A tryptophan offers its broad aromatic ring at one end of the site on this target, a flavodoxin domain-containing protein from Lachnospiraceae. Against it lies a 67-residue minibinder with three helices. All structures here are computed, not measured, and each verdict on binding is a prediction drawn from scoring a modelled interface.

Target sequence: MTLDFKIIKRIGVIILKTVIIYGTKYGTTKKCVDSLCEKIEGDFDLVEISEADKKTIKNADRVIIVTPIYIGDFYKGIKKYCKKNIEELLKKDVYIMMCCSTKDEWLLGGYVIKNTSPLFMKHVKTFMSVGGALNYDNLTFTEKKLIDFVLKKGQNNNRQELKYMNNVEEDRIQKFADIVNGKCEA

Starting binder: MTAAERAASMHDELQDLIDEDLEDIDFDDEEDEQWFEDNVRAIVARNGISGNLSSEQVADLIHAIAF

Predicted complex (target, then binder):
């Protein structure tokens, strides 16, 4: 039995089940997910968060969570799903791709802890930001008010540039995929 | 205790400030603006980060975490 498992593993017959779960508010995260899907090797299920339930990950070996960040919060459905299903997720290899403007690891670690737990963050194989996009026209009143404060006080006085920014980096999506595919270390 | 744990606590407190108070703040009113900035500084300081942020550094922090 143990010998047979080692033989099967050496000849590459082990098939890993991967599930990608994503949420998107304004569409940028969906575009990042589409790019990621072109780069992930092997078969996977792609699931939008509104369609996800406890059965979604039950038979998965790897779970990839993709979410935008709004003032430290995961997209609302993603946050709820992670907290509700944390026991099952702790049995899986978990990777988190965040779509947000910051790439600072300590801030990103804070986001993961805030939306899940310190134990879960230690469990996650990798988390990283691939950048995000901002379209001021789509923001709520409260979101606009916060950005207006930033524009008034910030070092960058090109207000149009801050209102309509996109710092998504395809090479970071490729890097994340390479980590998931086992081609580089996190 | 860790940097990430302090960041998580800071994010929670910033979210509370925004959820509870931002709607009532008039950023064209200098007293309201100063109040908001001072509350951000206090949150940063309580979480083990320097509370000596300039107005510009407060804005930079808010920008970095907003989106």
């Amino acid at each position: 039995m143990t010998l047979d498992f080692k033989i099967i593993k050496r000849i590459g017959v082990i098939i890993l089940k991967t599930v990608i779960i994503y949420g998107t508010k304004y569409g940028t995260t969906k575009k990042c997910v589409d790019s990621l899907c072109e780069k992930i090797e092997g078969d996977f299920d792609l699931v939008e968060i509104s369609e996800a339930d406890k059965k979604t990950i039950k038979n998965a070996d790897r779970v990839i969570i993709v979410t935008p960040i709004y003032i430290g919060d995961f997209y609302k459905g993603i946050k709820k799903y992670c907290k509700k299903n944390i026991e099952e997720l702790l049995k899986k290899d978990v990777y988190i791709m965040m779509c947000c403007s910051t790439k600072d690891e300590w801030l990103l670690g804070g986001y993961v802890i805030k939306n899940t737990s310190p134990l879960f963050m230690k469990h996650v194989k990798t988390f990283m930001s691939v950048g995000g996009a901002l379209n001021y026209d789509n923001l709520t009143f409260t979101e606009k008010k916060l950005i207006d404060f930033v524009l008034k006080k910030g070092q960058n006085n090109n207000r149009q540039e801050l209102k309509y920014m996109n710092n998504v980096e395809e090479d970071r999506i490729q890097k994340f995929a390479d980590i998931v595919n086992g081609k580089c270390e996190a | 205790m860790t940097a990430a744990e302090r960041a998580a606590s800071m994010h929670d407190e910033l979210q509370d400030l925004i959820d509870e108070d931002l709607e009532d703040i008039d950023f064209d009113d200098e007293e309201d603006e100063q109040w908001f900035e001072d509350n951000v500084r206090a949150i940063v300081a309580r979480n083990g980060i320097s509370g000596n942020l300039s107005s510009e550094q407060v804005a930079d922090l808010i920008h970095a975490i907003a989106f």

Below, residues numbered up to 67 are the binder's, and higher numbers are the target's. Helix 1 runs from the tryptophan, W106, past K114 and I71 to K145. Helix 2 meets F149, K152 and K153, and helix 3 leads toward the loops carrying I71 and S101.

Round 1 tries D60N, removing the charge from a helix 3 residue that only grazes Q155. The predicted effect is neutral, so the start remains the running best. N60 has no lasting target contact, which suggests this charge matters little.

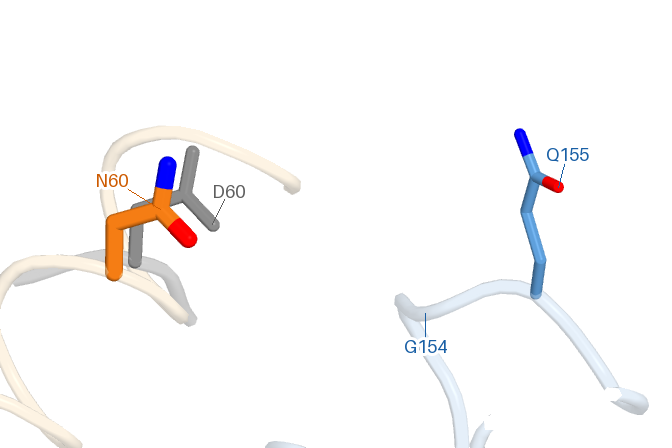
D60N near target G154 and Q155, with the old side chain in gray, the new one in orange and target residues in blue. The close-ups each come from a single predicted structure, whose polar contacts are dashed; the text counts only contacts that most of the models share.

Round 2 makes I65N in helix 3, where the isoleucine's backbone hydrogen-bonds to that of I71. The score is about level. N65 bonds through its backbone to G72 and Y111 instead, and such bonds need no particular side chain.

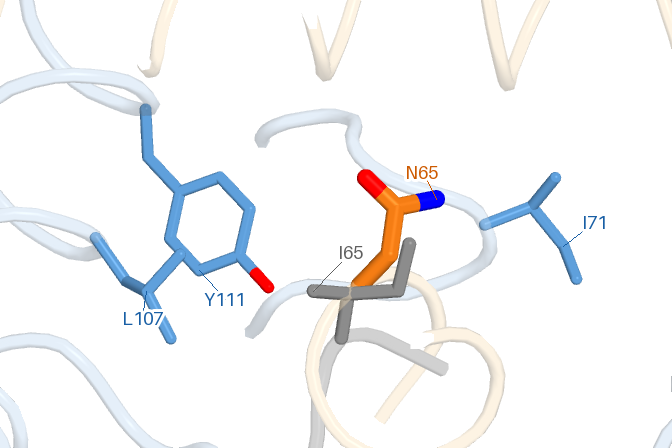
I65N with target I71, L107 and Y111.

Round 3 pairs A59D with I65M. A59 rests on K153, and I65 has its bond to I71. This design is inferior by the score. M65 keeps that bond and D59 touches V150 and K153, but helix 1 loses contacts with I71 and a salt bridge to K114. A carboxylate beside nonpolar V150 may be costly, though neither substitution is tested alone.

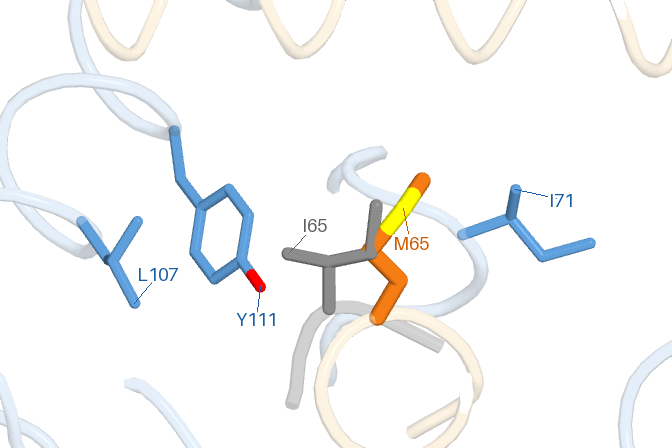
I65M with target I71, L107 and Y111.

Round 4 combines F27Y and A64H. Loop residue F27 lies on K145 and F149, with a backbone bond to K152, while A64 brushes S101, T102, L107 and Y111. The prediction hardly moves. Y27 trades the K152 bond for one to the K145 backbone, and H64 bonds to S101 and Y111. New hydrogen bonds may merely replace those made with water.

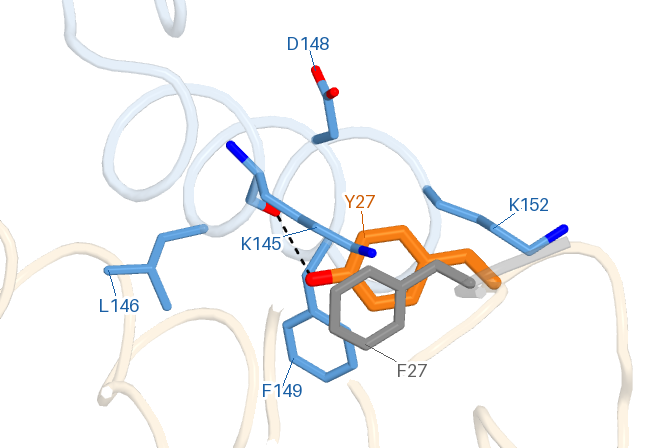
F27Y with target K145, D148, F149 and K152.

Round 5 brings A4Y and R6H to helix 1. A4 touches G109 and M121, and R6 has no stable partner. The predicted effect is positive, and both substitutions enter the running best. Y4 spreads over W106, G109, M121 and F127 and hydrogen-bonds to E105, whereas H6 only skims W106. The tyrosine is the likelier contributor, since a glycine in the target helix leaves room for a ring, but the two are not separated.

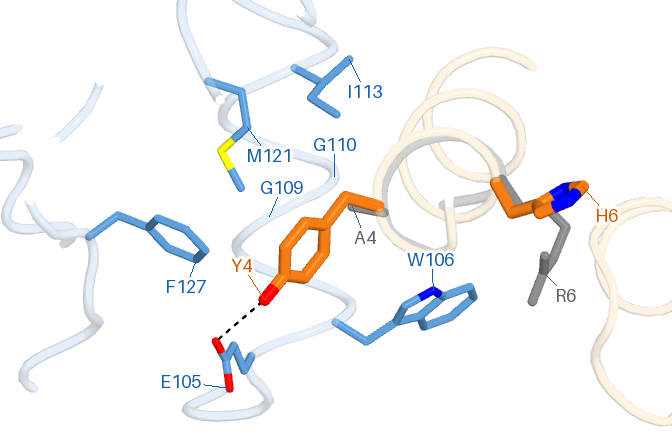
A4Y and R6H with target E105, W106, G109, M121 and F127.

Round 6 tests Y4G, I25R and E33I. Y4 holds the patch just described, I25 bonds to K145 through its backbone, and E33 in helix 2 forms salt bridges with K152 and K153. The variant scores as inferior. R25 preserves the backbone bond, but G4 makes only glancing contact and I33 cannot pair with lysine. Either loss could be responsible, and glycine also tends to destabilize helices.

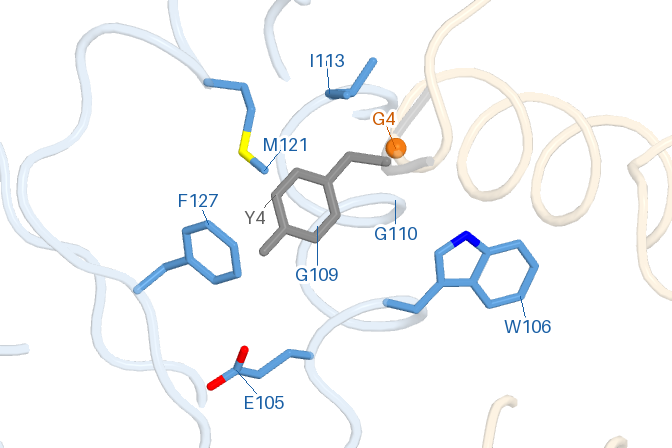
Y4G with target E105, W106, G109, M121 and F127.

Round 7 makes A8V, where the alanine sits against G110, I113 and K114. The predicted effect is negative. V8 has the same partners, but Y4 loses F127 and H11 stops packing on L107. The branched side chain probably crowds a close meeting of two helices.

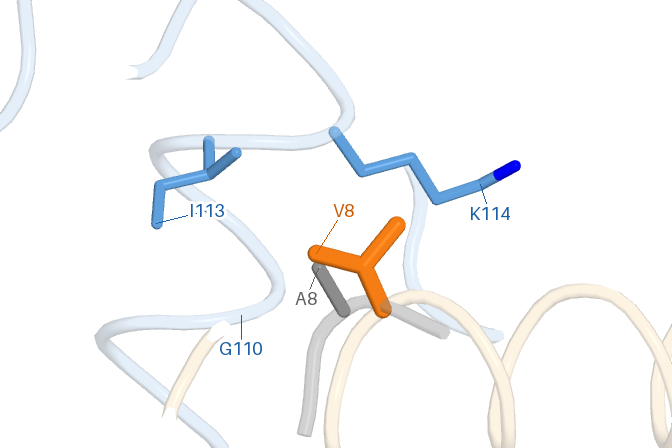
A8V with target G110, I113 and K114.

Round 8 joins E37V to S55F. E37 in helix 2 lies on F149 and forms a salt bridge with K153, which S55 in helix 3 also touches. By the score, the pair is inferior. V37 keeps only F149, and F55 finds no partner beyond K153. Giving up a charge pair for little new packing is a plausible cause.

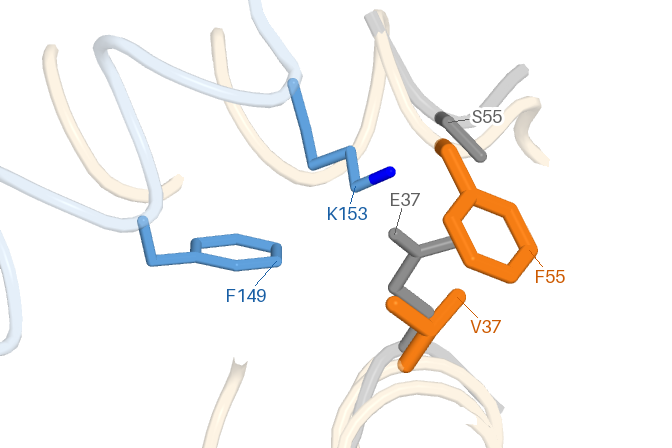
E37V and S55F with target F149 and K153.

Round 9 introduces E33Q, A59I and I65V. E33 pairs with K152 and K153, A59 touches K153, and I65 now has backbone bonds to both I71 and G72. The predicted effect is negative. Q33 forms no salt bridges, V65 retains only the G72 bond, and I59 reaches F149 and V150 while I62 loses L146 and V150. Lost charge or crowding at position 59 could each explain this.

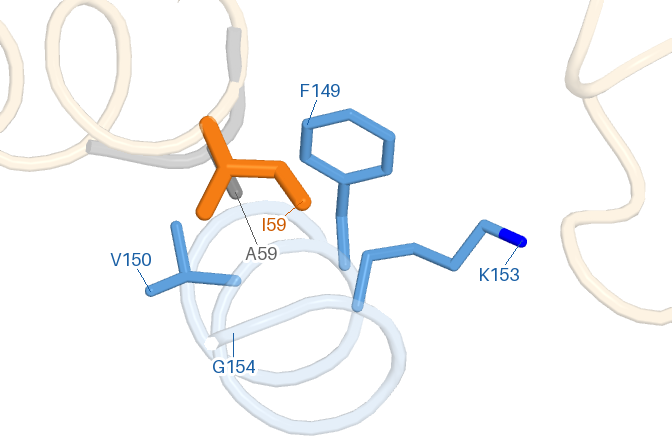
A59I with target F149, V150 and K153.

Round 10 tries H11V in helix 1. The histidine hydrogen-bonds to the L107 backbone and lies against G110, Y111 and K114. The variant is superior by the score, and V11 is carried forward. Valine itself touches less, just Y111 and K114, but nearby Q15 gains hydrogen bonds to D73, K114 and the I71 backbone. The smaller side chain may let the helix settle so that Q15 can reach them.

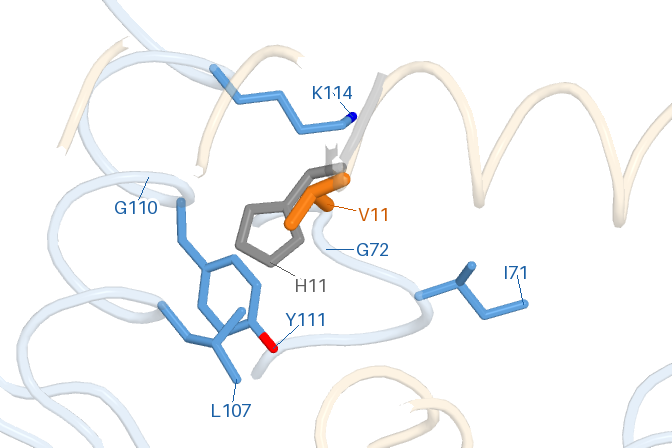
H11V with target I71, G72, L107, G110, Y111 and K114.

Round 11 makes D12S and E23D, both in helix 1. D12 has a salt bridge with K114, and E23 a backbone bond to K145. The predicted effect is negligible, and neither is kept. D23 preserves its bond while S12 nearly loses touch with K114, so this salt bridge appears dispensable.

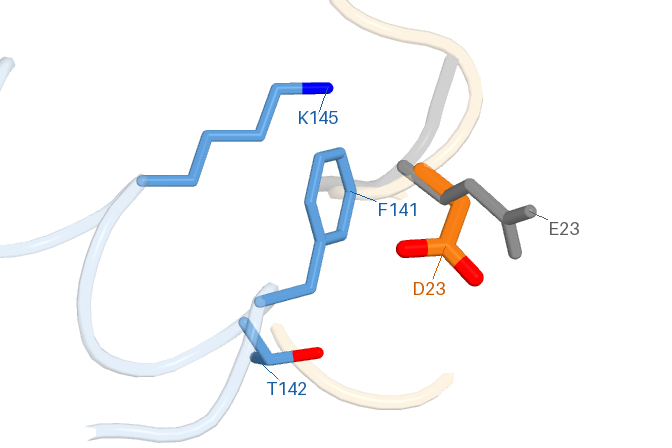
E23D with target F141, T142 and K145.

Round 12 combines F27H, S55E and F67L. F27 lies on K145 and F149, and S55 on K153. The terminal F67 nestles among Y70, A133, L134, I147 and M165, with backbone bonds to S101. The predicted effect is strongly negative. No reliable bound arrangement emerges, so there are no new contacts to explain the drop or assign blame.

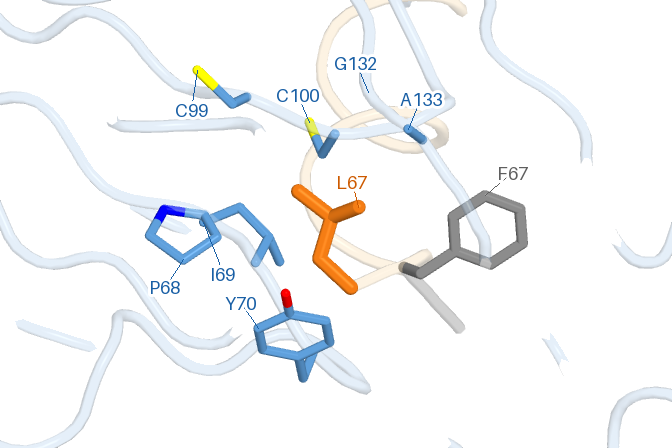
F67L, laid onto the earlier design's pose, with target I69, Y70, C100 and A133.

Round 13 tries A8R, E37Q and F67Y. A8 sits against G110, I113 and K114, E37 pairs with K153, and F67 fills its pocket. The result is far inferior by the score, and the binder again cannot be placed with confidence. Arginine where even valine seemed crowded is one suspect, alongside the lost charge and a hydroxyl in a largely nonpolar pocket.

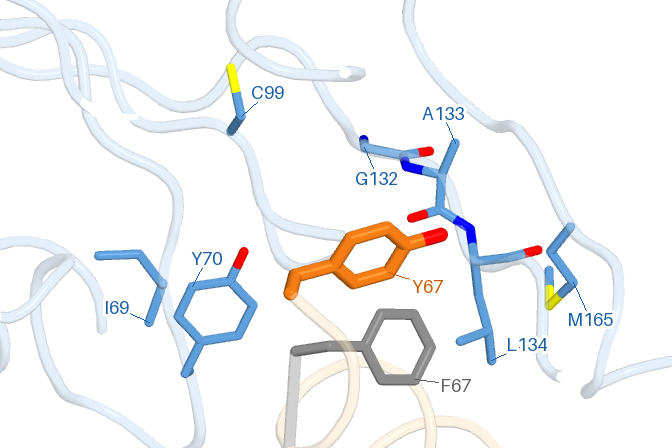
F67Y with target Y70, A133, L134 and M165.

Round 14 makes D12Q and F67V, altering the partner of K114 and the same pocket residue. The score is essentially unchanged, and the running best stands. Q12 still touches K114, while V67 keeps the S101 bonds and packs only on L134. The ring thus seems optional, which cautions against blaming position 67 alone for the previous two rounds.

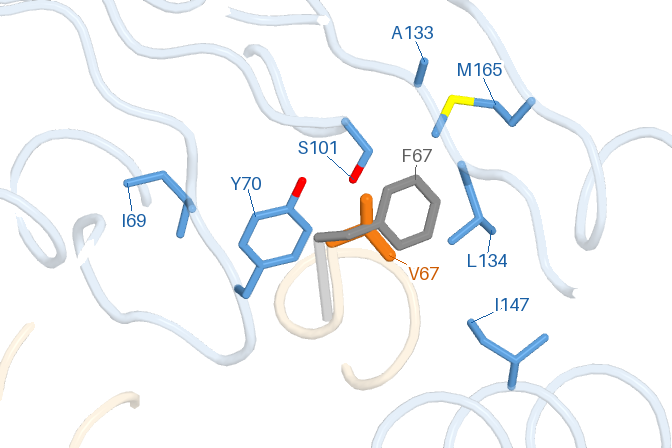
F67V with target Y70, S101, L134, I147 and M165.

Round 15 brings D19Y, H63F and I65V. D19 in helix 1 has no regular contact, H63 in helix 3 touches V150 and bonds to S101 through its backbone, and I65 bonds to I71 and G72. The predicted effect is positive, and all three join the running best. Y19 covers I71, F63 packs against S101, L134, I147, V150 and L162, and V65 keeps both bonds while adding L107. Burying more nonpolar surface is the likely benefit, though no single substitution can claim it.

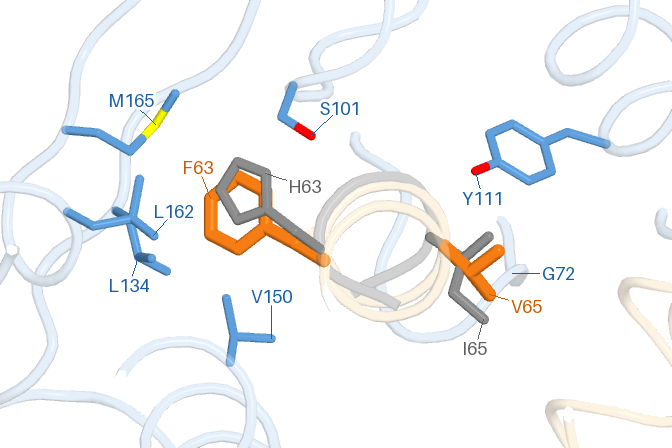
I65V and H63F with target G72, S101, L134, V150 and L162.

Round 16 tests E23D alone, where the glutamate now only grazes K145. The predicted effect is neutral. D23 lightly brushes F141, T142 and K145, as expected at the rim of an interface.

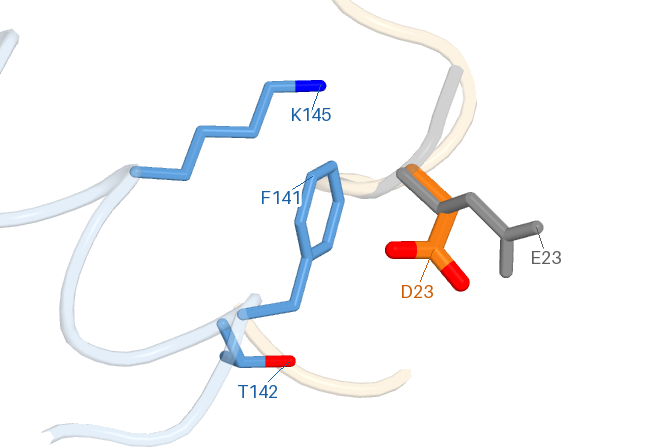
E23D with target F141, T142 and K145.

Round 17 pairs L22V with E23D. L22 lies on T142, K145 and L146, and E23 just reaches K145. The score stays about even, so neither is adopted. V22 keeps the leucine's partners, while D23 touches F141 and bonds to T142 and K145. This edge seems to tolerate shorter side chains.

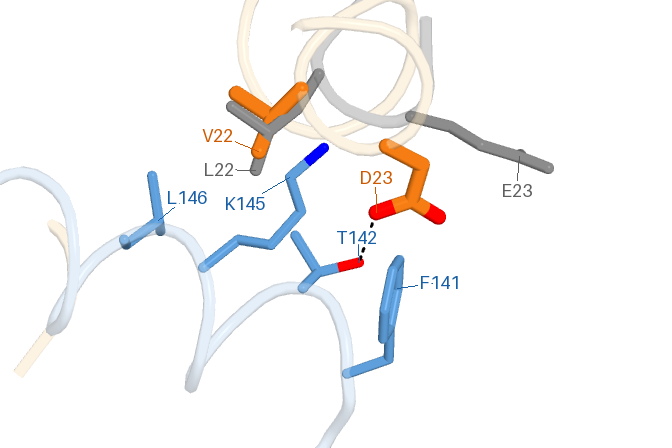
L22V and E23D with target F141, T142, K145 and L146.

The best design overall comes from round 15 and carries A4Y, R6H, H11V, D19Y, H63F and I65V. It is far superior to the start by the score, and its interface is predicted with confidence.

Final binder: MTAYEHAASMVDELQDLIYEDLEDIDFDDEEDEQWFEDNVRAIVARNGISGNLSSEQVADLIFAVAF

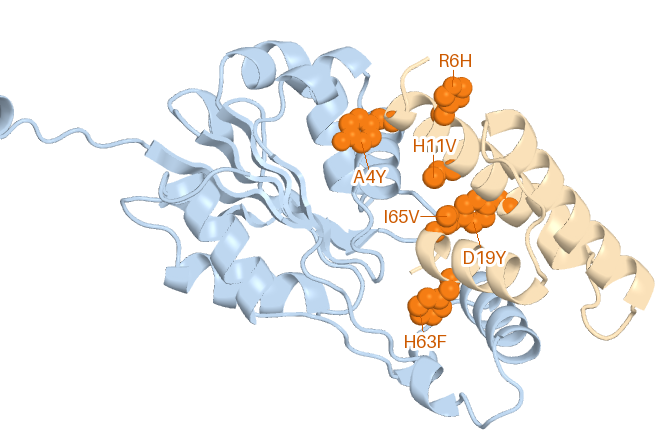
The whole final complex, with the target pale blue, the binder pale orange and side chains that differ from the start as orange spheres.

The predictions favor aromatic side chains on this target's nonpolar patches: tyrosine at binder position 4 by W106, M121 and F127, tyrosine at 19 over I71, and phenylalanine at 63 against L134, I147, V150 and L162. Each arrived with other substitutions, so its own share is uncertain. The evidence is more direct where helix 1 passes G110 and K114, which calls for alanine at 8 and valine over histidine at 11, with Q15 free to hydrogen-bond.

The predictions also favor keeping glutamates at 33 and 37 facing K152 and K153, F27 on F149, and the backbone bonds from 65 to 67 with I71, G72 and S101. Positions 12, 22, 23 and 60 look more forgiving, and 67 accepts valine. Avoid bulk at 8, and be wary of glycine at 4, enlarging 59 or removing either glutamate's charge, all of which appear only in designs predicted to bind less well.